The target is the RNA-binding protein KhpA from Bacillales.

Target sequence: MKTLLETIVRSLVDHPECVVIRETEQQQSITYAIALHHEDVGKVIGKNGRMIQAIRTVVQAANESKKRIDVRIEE

Starting nanobody, numbered sequentially along the chain: EVQLVESGGGLVQPGGSLTLSCAASGFTVSDYKNAWYRQAPGKKRELVAGINRAGSTEYMDSVKGRFTISRDNAKNSVYLQMNSLRAEDTAVYYCATIGQVGGFGDYVTIELYLWGQGTLVTVSS

The two are predicted to dock like this:
Amino acid sequence: MKTLLETIVRSLVDHPECVVIRETEQQQSITYAIALHHEDVGKVIGKNGRMIQAIRTVVQAANESKKRIDVRIEE
Amino acid sequence: EVQLVESGGGLVQPGGSLTLSCAASGFTVSDYKNAWYRQAPGKKRELVAGINRAGSTEYMDSVKGRFTISRDNAKNSVYLQMNSLRAEDTAVYYCATIGQVGGFGDYVTIELYLWGQGTLVTVSS
């Protein structure tokens, strides 16, 4: 999951070298904290939120765990 | 493109007033919680004022009665009216939109903060 998110986010942004993903696993959930350049937040969201919704759909389809996935976007 | 742009910062004397503006593009501002944050040199960024989707407002204690957050849906903009300014209010002020994609019952949720570039407010005699 972490490698999938890294690949997706780095392909969308102008500053892929700033993309860092931290994974924290708990009993009921996995949290991915995604750091990226502040100028790239809008590119991950996409017009009318279309990109971030597409990212959610891909992550949901790829999630083989029984846990919830919480993604946080940080600058 | 999705962005927030702040304006209205500047140099003002103690006791003065200033209005900050935050124009949103690429999304509808009223679909999310909106807030103003500030960061003084050497300090952490702190919440100044917030307005939720329903229009309910919150303020940090030191600005209550002096600052007013508002939202103009027709202009897709958020404002901060600052009155009775003090030297301690000197900071870079950031507009933020705080949102969650996904919700109750979803396997996947995404939480984000969308920030503007900031506008400098200097309160000095």

All structures and binding outcomes here come from prediction, and none has been measured.

The first variant is Y107G/L112I, in the binder's CDR3. Y107 makes a backbone hydrogen bond with target I69, and L112 rests against target I45. The pair yields a binder predicted to grip the target more firmly than the starting design, and it becomes the parent sequence. G107 keeps the backbone bond, I112 reaches target V41 and I73 as well as I45, and binder D106 adds contacts with target R56 and Q60, although T109 loses its hydrogen bond to target D70. Fuller hydrophobic packing or a more flexible loop could each account for the gain.

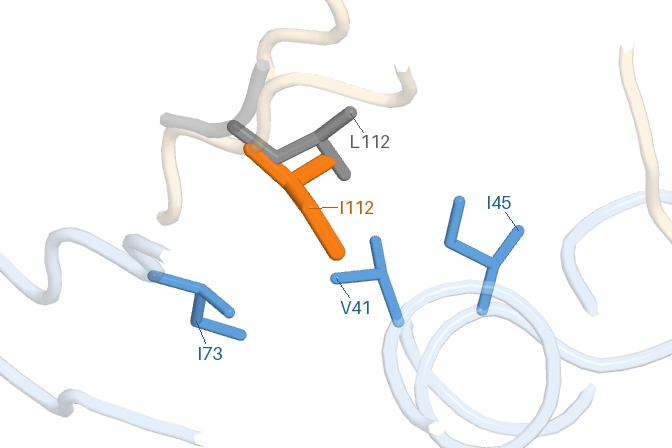
L112I beside target V41, I45 and I73, with the old side chain gray, the new one orange and target residues blue. The close-ups each come from a single predicted structure, whose polar contacts are dashed; the text follows the consensus of the predictions, so the two can differ.

Y32D/L114F changes a CDR1 tyrosine that grazes target G49 and a CDR3 leucine that lies against target V41. For this variant, the predicted strength of binding shrinks sharply, and no reliable pose emerges. The phenylalanine may be too bulky for the leucine's place, or losing the tyrosine may unsettle the binder's loops.

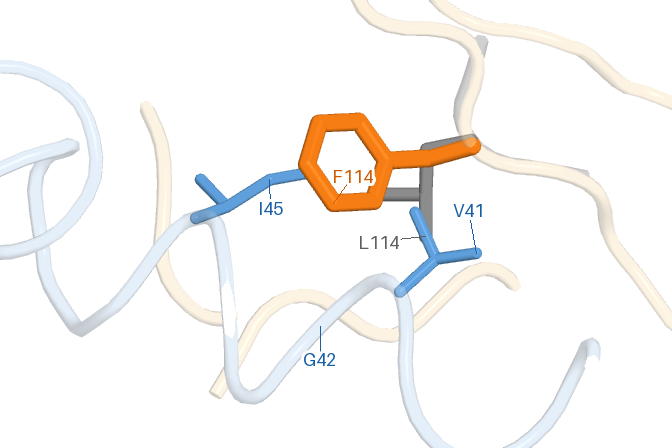
L114F laid onto the parent's pose, near target V41, G42 and I45.

G102L alters a CDR3 glycine that only brushes target R56. The modelled result is a large regression from the parent sequence, with no well-defined complex. Since the edit stands alone, the loss belongs to this position. The loop probably needs either a backbone conformation that glycine adopts easily or the room that it leaves.

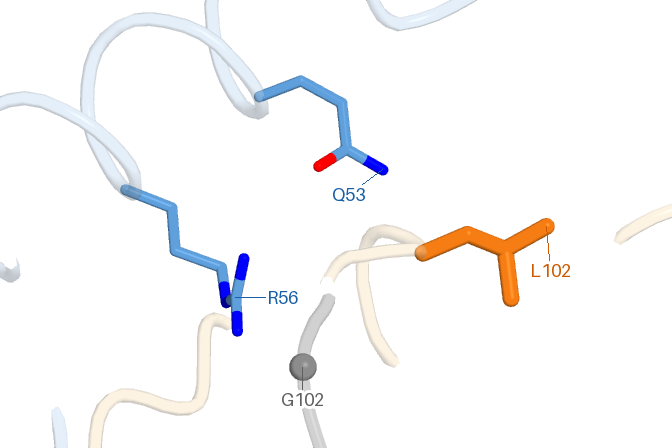
G102L superposed on the parent's pose, with target Q53 and R56.

In V101K/E111L, the binder's valine sits against I52, Q53 and R56 on a target helix, while the glutamate's backbone pairs with V71 and I73 on a target strand. These edits yield a binder expected to hold far less firmly than the parent sequence, and it cannot be placed with confidence. Lysine would bring a positive charge close to target R56, a plausible cost, though the leucine may contribute too.

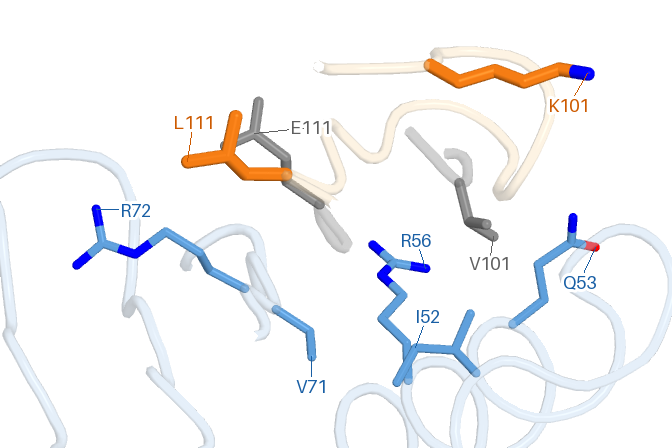
V101K and E111L among target I52, Q53, R56, V71 and R72.

G26K/E111D shortens the same strand-pairing glutamate and replaces a CDR1 glycine whose backbone bonds to target N48. Computed binding strength falls steeply, leaving no dependable pose. Both bonds use main-chain atoms, so any explanation is indirect: lysine may distort the CDR1 turn, and aspartate is generally a poorer strand former than glutamate.

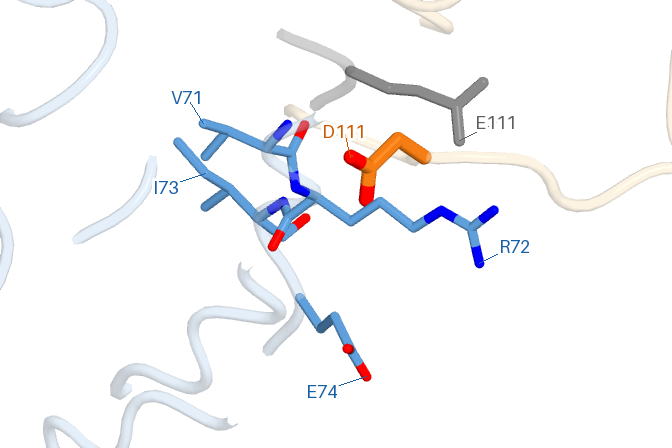
E111D set on the parent's pose, alongside target V71, R72, I73 and E74.

D106E/Y113F makes two conservative changes in CDR3. D106 forms a salt bridge with target R56 and a backbone hydrogen bond to Q60, and Y113 lightly touches target V41 and I73. The prediction is a major step down from the parent sequence, with the binding mode unresolved. An extra methylene could misalign the salt bridge, but an effect of the missing tyrosine hydroxyl cannot be excluded.

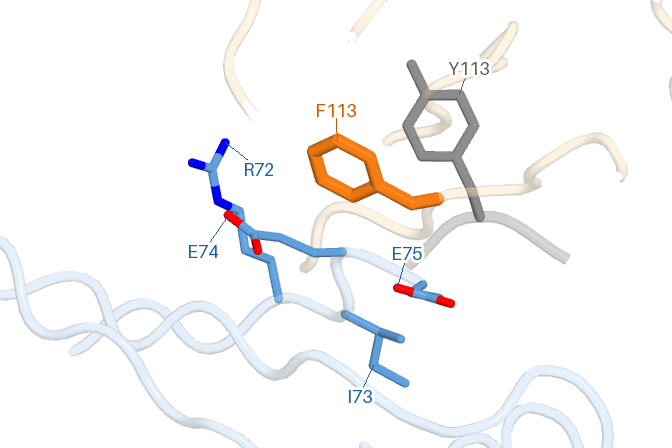
Y113F next to target R72, I73, E74 and E75.

D106P/V108T removes that salt-bridging aspartate and changes a valine nestled against target R56, V59 and Q60. The resulting binder is predicted to grip much more weakly than the parent sequence and finds no convincing pose. Proline gives up the charge and restricts the backbone, while threonine puts a hydroxyl where a methyl was packed. Either could be enough.

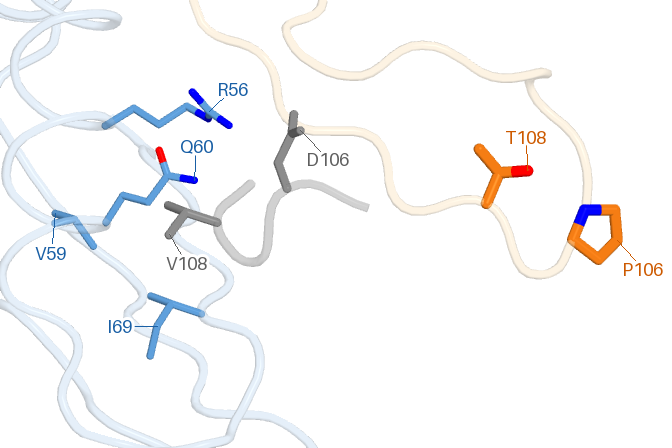
D106P and V108T overlaid on the parent's pose, with target R56, V59, Q60 and I69.

G102E/I110E introduces two acids, one at the glycine beside target R56 and one at an isoleucine lodged among target I52, R56, V71 and I73. Predicted binding drops a long way, and the complex is no longer well defined. Burying a carboxylate between the target's helix and strand should be costly, although position 102 has already proved sensitive on its own.

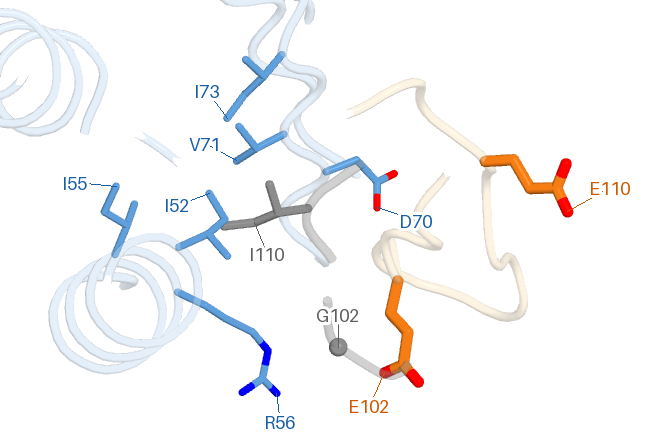
G102E and I110E in the parent's pose, with target I52, I55, R56, D70, V71 and I73.

V29I/E111S pairs a CDR1 valine that has no steady target contact with the glutamate bonded to target V71 and I73. This is a predicted regression from the parent sequence. I29 still makes no steady contact, while S111 keeps both backbone bonds and, like binder Y113, now leans on target R72. However, binder D106 loses its packing against target R56, and I112 its contact with target I73. The loop may be seated less snugly, through either edit.

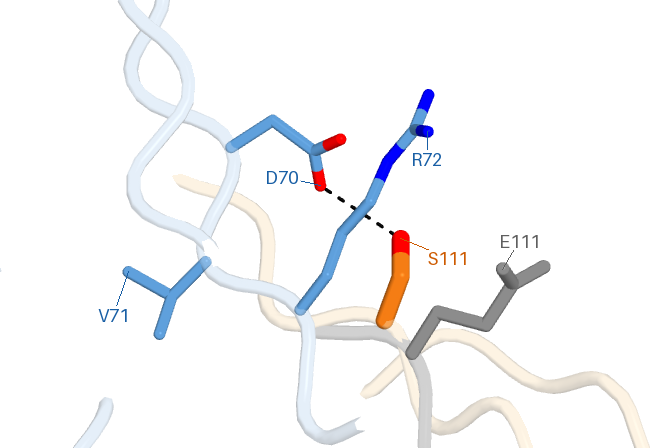
E111S opposite target D70, V71 and R72.

G107H/I110R changes the glycine paired with target I69 and the isoleucine between the target's helix and strand. It yields a binder whose modelled grip is far looser than the parent sequence's, with no trustworthy placement. Position 107 held a tyrosine in the starting complex, so the likelier culprit is the long, charged arginine in a largely hydrophobic site.

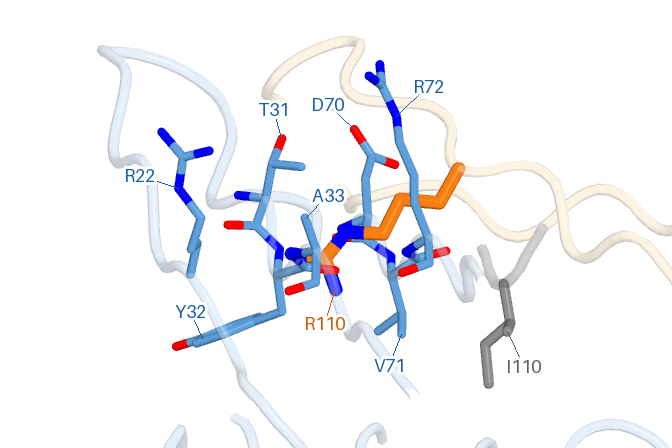
I110R laid onto the parent's pose, with target R22, T31, Y32, A33, D70, V71 and R72.

T109Y/I112V alters a threonine whose backbone pairs with target I69 and V71, and the isoleucine touching target V41, I45 and I73. Predicted binding strength grows, and both edits enter the parent sequence. Y109 retains the backbone bonds, V112 trades target V41 for I52, and binder I110 loses its contact with target I73. Both new residues suit a strand, but the contacts do not clearly explain the gain.

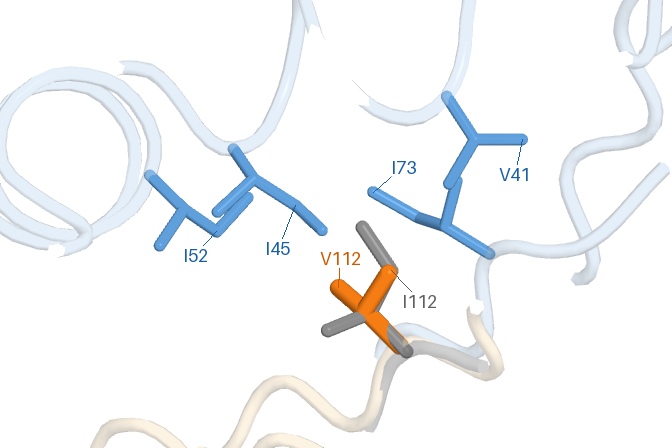
I112V amid target V41, I45, I52 and I73.

Y109T/E111S restores the threonine and revisits serine, at the two binder positions that pair with target I69, V71 and I73. The computed outcome is a severe regression from the new parent sequence, without a settled pose. Both residues have supported this pairing before, alongside I112. Their side chains may matter more for holding the strand in shape now that position 112 is valine.

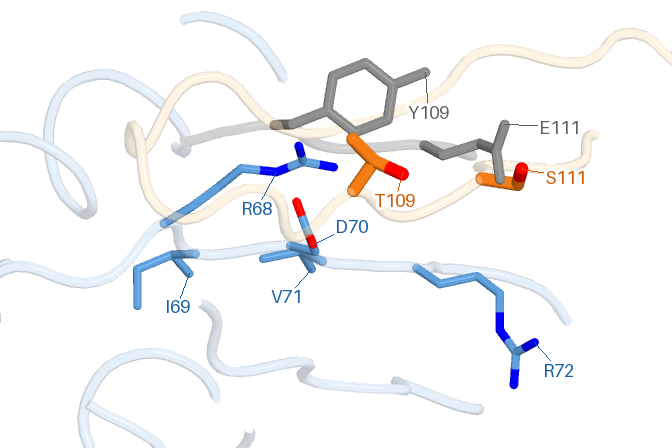
Y109T and E111S superposed on the parent's pose, along target R68 through R72.

G102R/Y113D replaces the glycine near target R56 and a tyrosine that now bonds through its backbone to target I73 and rests on E74. This binder is predicted to hold the target far less firmly than the parent sequence, and its position is uncertain. Each new side chain would approach a like charge on the target, and losing G102 may be damaging in itself.

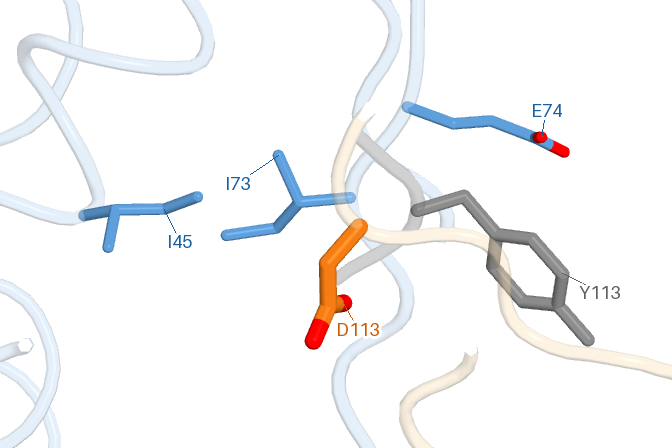
Y113D set on the parent's pose, near target I45, I73 and E74.

G99F puts an aromatic ring on a CDR3 glycine that has no consistent contact with the target. The predicted strength of binding grows greatly, and the edit is carried into the parent sequence. F99 lies against target I45, and binder I110 gains a contact with target I55. This single edit earns the credit, probably because the ring covers more of the hydrophobic surface around target I45, which binder V112 also touches.

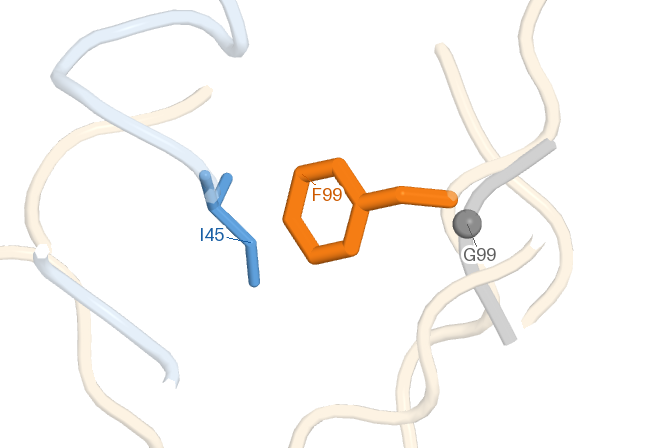
G99F beside target I45.

F27D/G107L changes a CDR1 phenylalanine that skims target N48 and the glycine whose backbone bonds to target I69. In the prediction it falls far behind the parent sequence, with no credible docking. A phenylalanine at this position commonly supports the CDR1 fold, so aspartate may disturb the loop from within. The leucine's share is unknown.

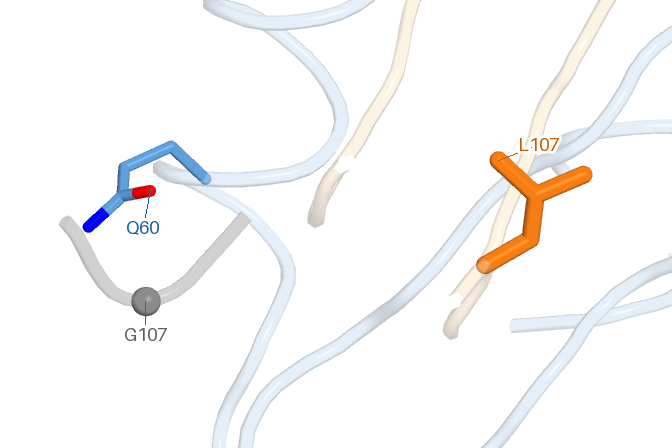
G107L overlaid on the parent's pose, near target Q60.

F99G/V101Y takes the ring away from target I45 and enlarges the valine that meets target I52, Q53 and R56. The binder's expected grip is much weaker than the parent sequence's, and no clear pose remains. Reverting F99 presumably gives back its gain. Earlier designs docked with G99, however, which suggests that tyrosine also fits poorly against the helix.

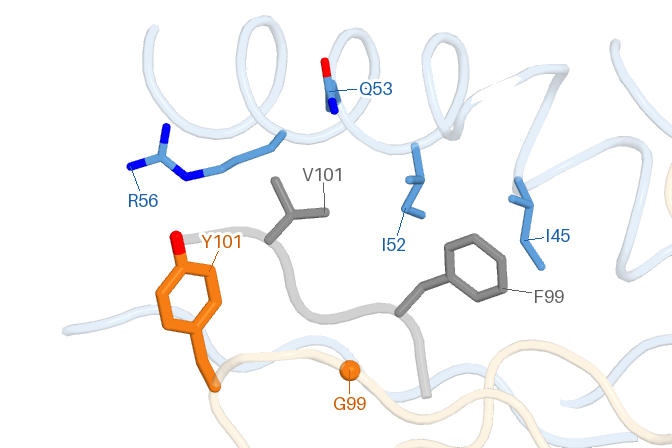
F99G and V101Y in the parent's pose, with target I45, I52, Q53 and R56.

G102K/V108T alters the glycine at the edge of target R56 and the valine that now contacts target R56, V59, Q60 and I69. Modelled binding weakens drastically, and the binder has no reliable placement. Every replacement of G102 so far has accompanied a large predicted loss, as has V108T, so loop strain and a buried hydroxyl are both reasonable suspects.

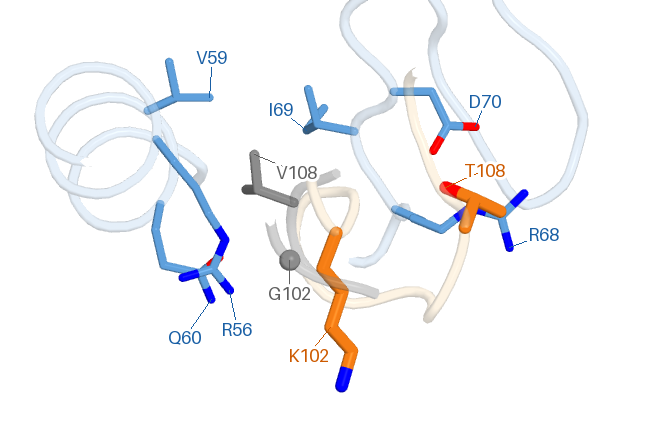
G102K and V108T laid onto the parent's pose, with target R56, V59, Q60, R68, I69 and D70.

F99L/Y109V swaps two binder aromatics for aliphatic residues, one against target I45 and the other paired with target I69 and V71. The result is a large predicted regression from the parent sequence, although a pose survives. V109 keeps the backbone bonds, but L99 hardly reaches I45. Binder V2 loses target G42 and I45, and G26 loses its bond to target N48, while binder Y113 and W115 pick up target R72 and E74, respectively. The binder seems to tilt toward the strand, perhaps because leucine cannot fill the ring's space.

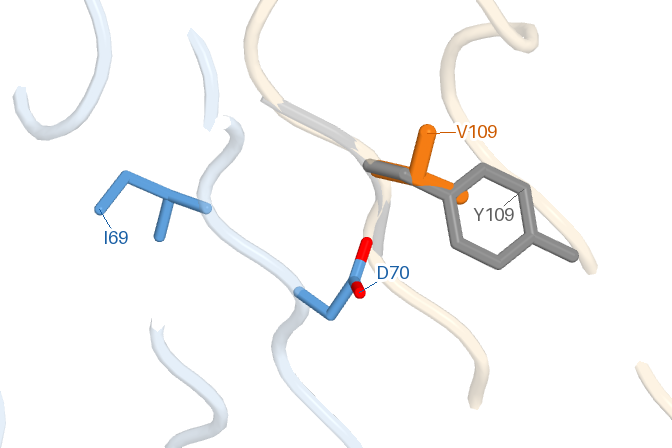
Y109V across from target I69 and D70.

E111F/L114M replaces the glutamate paired with target V71 and I73 and a leucine now resting on target I45. It yields a binder predicted to grip far less firmly than the parent sequence, with no defined complex. The glutamate's charge may be useful near target R72, though no salt bridge is seen, or flexible methionine may cover I45 less well.

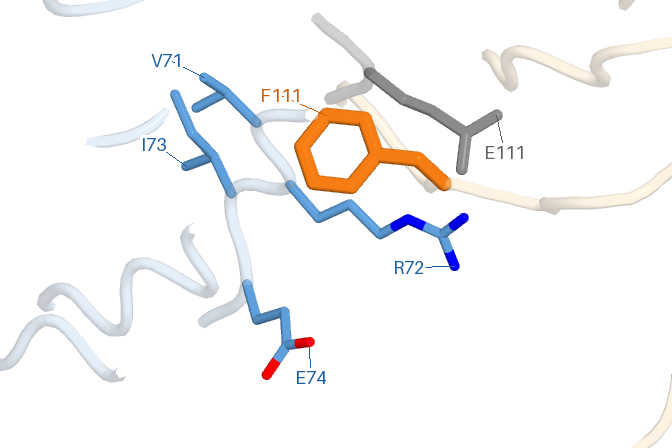
E111F superposed on the parent's pose, beside target V71, R72, I73 and E74.

The best design overall is G99F/Y107G/T109Y/L112V relative to the start. It has a confidently modelled interface and is predicted to bind far better than the starting nanobody.

Final sequence: EVQLVESGGGLVQPGGSLTLSCAASGFTVSDYKNAWYRQAPGKKRELVAGINRAGSTEYMDSVKGRFTISRDNAKNSVYLQMNSLRAEDTAVYYCATIFQVGGFGDGVYIEVYLWGQGTLVTVSS

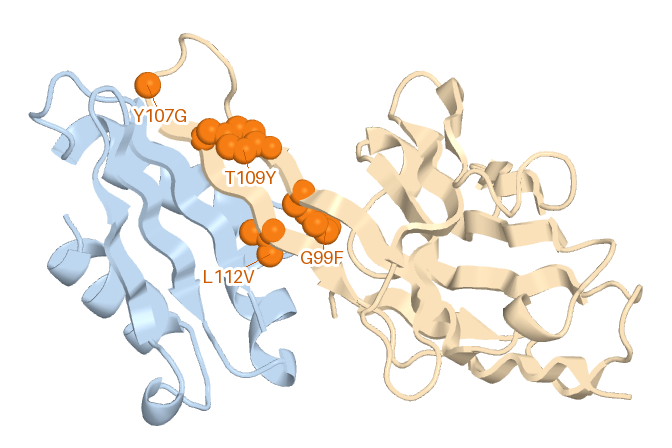
The whole final complex, with the target pale blue, the binder pale orange and side chains that differ from the start as orange spheres.

Against KhpA, the predictions favor a CDR3 that lays a strand along the target's own. Binder G107, Y109 and E111 supply backbone hydrogen bonds to target I69, V71 and I73. Alternating with them, the branched hydrophobic side chains of V108, I110 and V112 face the target's helices, reaching V59, I55, I52 and I45. The clearest single gain comes from phenylalanine at binder position 99, which joins V2, V112 and L114 around target I45. Near target R56, the preferred binder residues are a compact valine at 101, glycine at 102 and a salt-bridging aspartate at 106. At the margins, binder G26 bonds to target N48 and W115 rests on target E75.

The predictions disfavor replacing G102, shrinking F99, and putting charged or polar groups at binder positions 101, 108 and 110. They also favor keeping D106 and E111, since even variants with conservative changes there fare badly. Most of these cautions rest on paired edits, so they are less certain than the preferences for F99 and G102.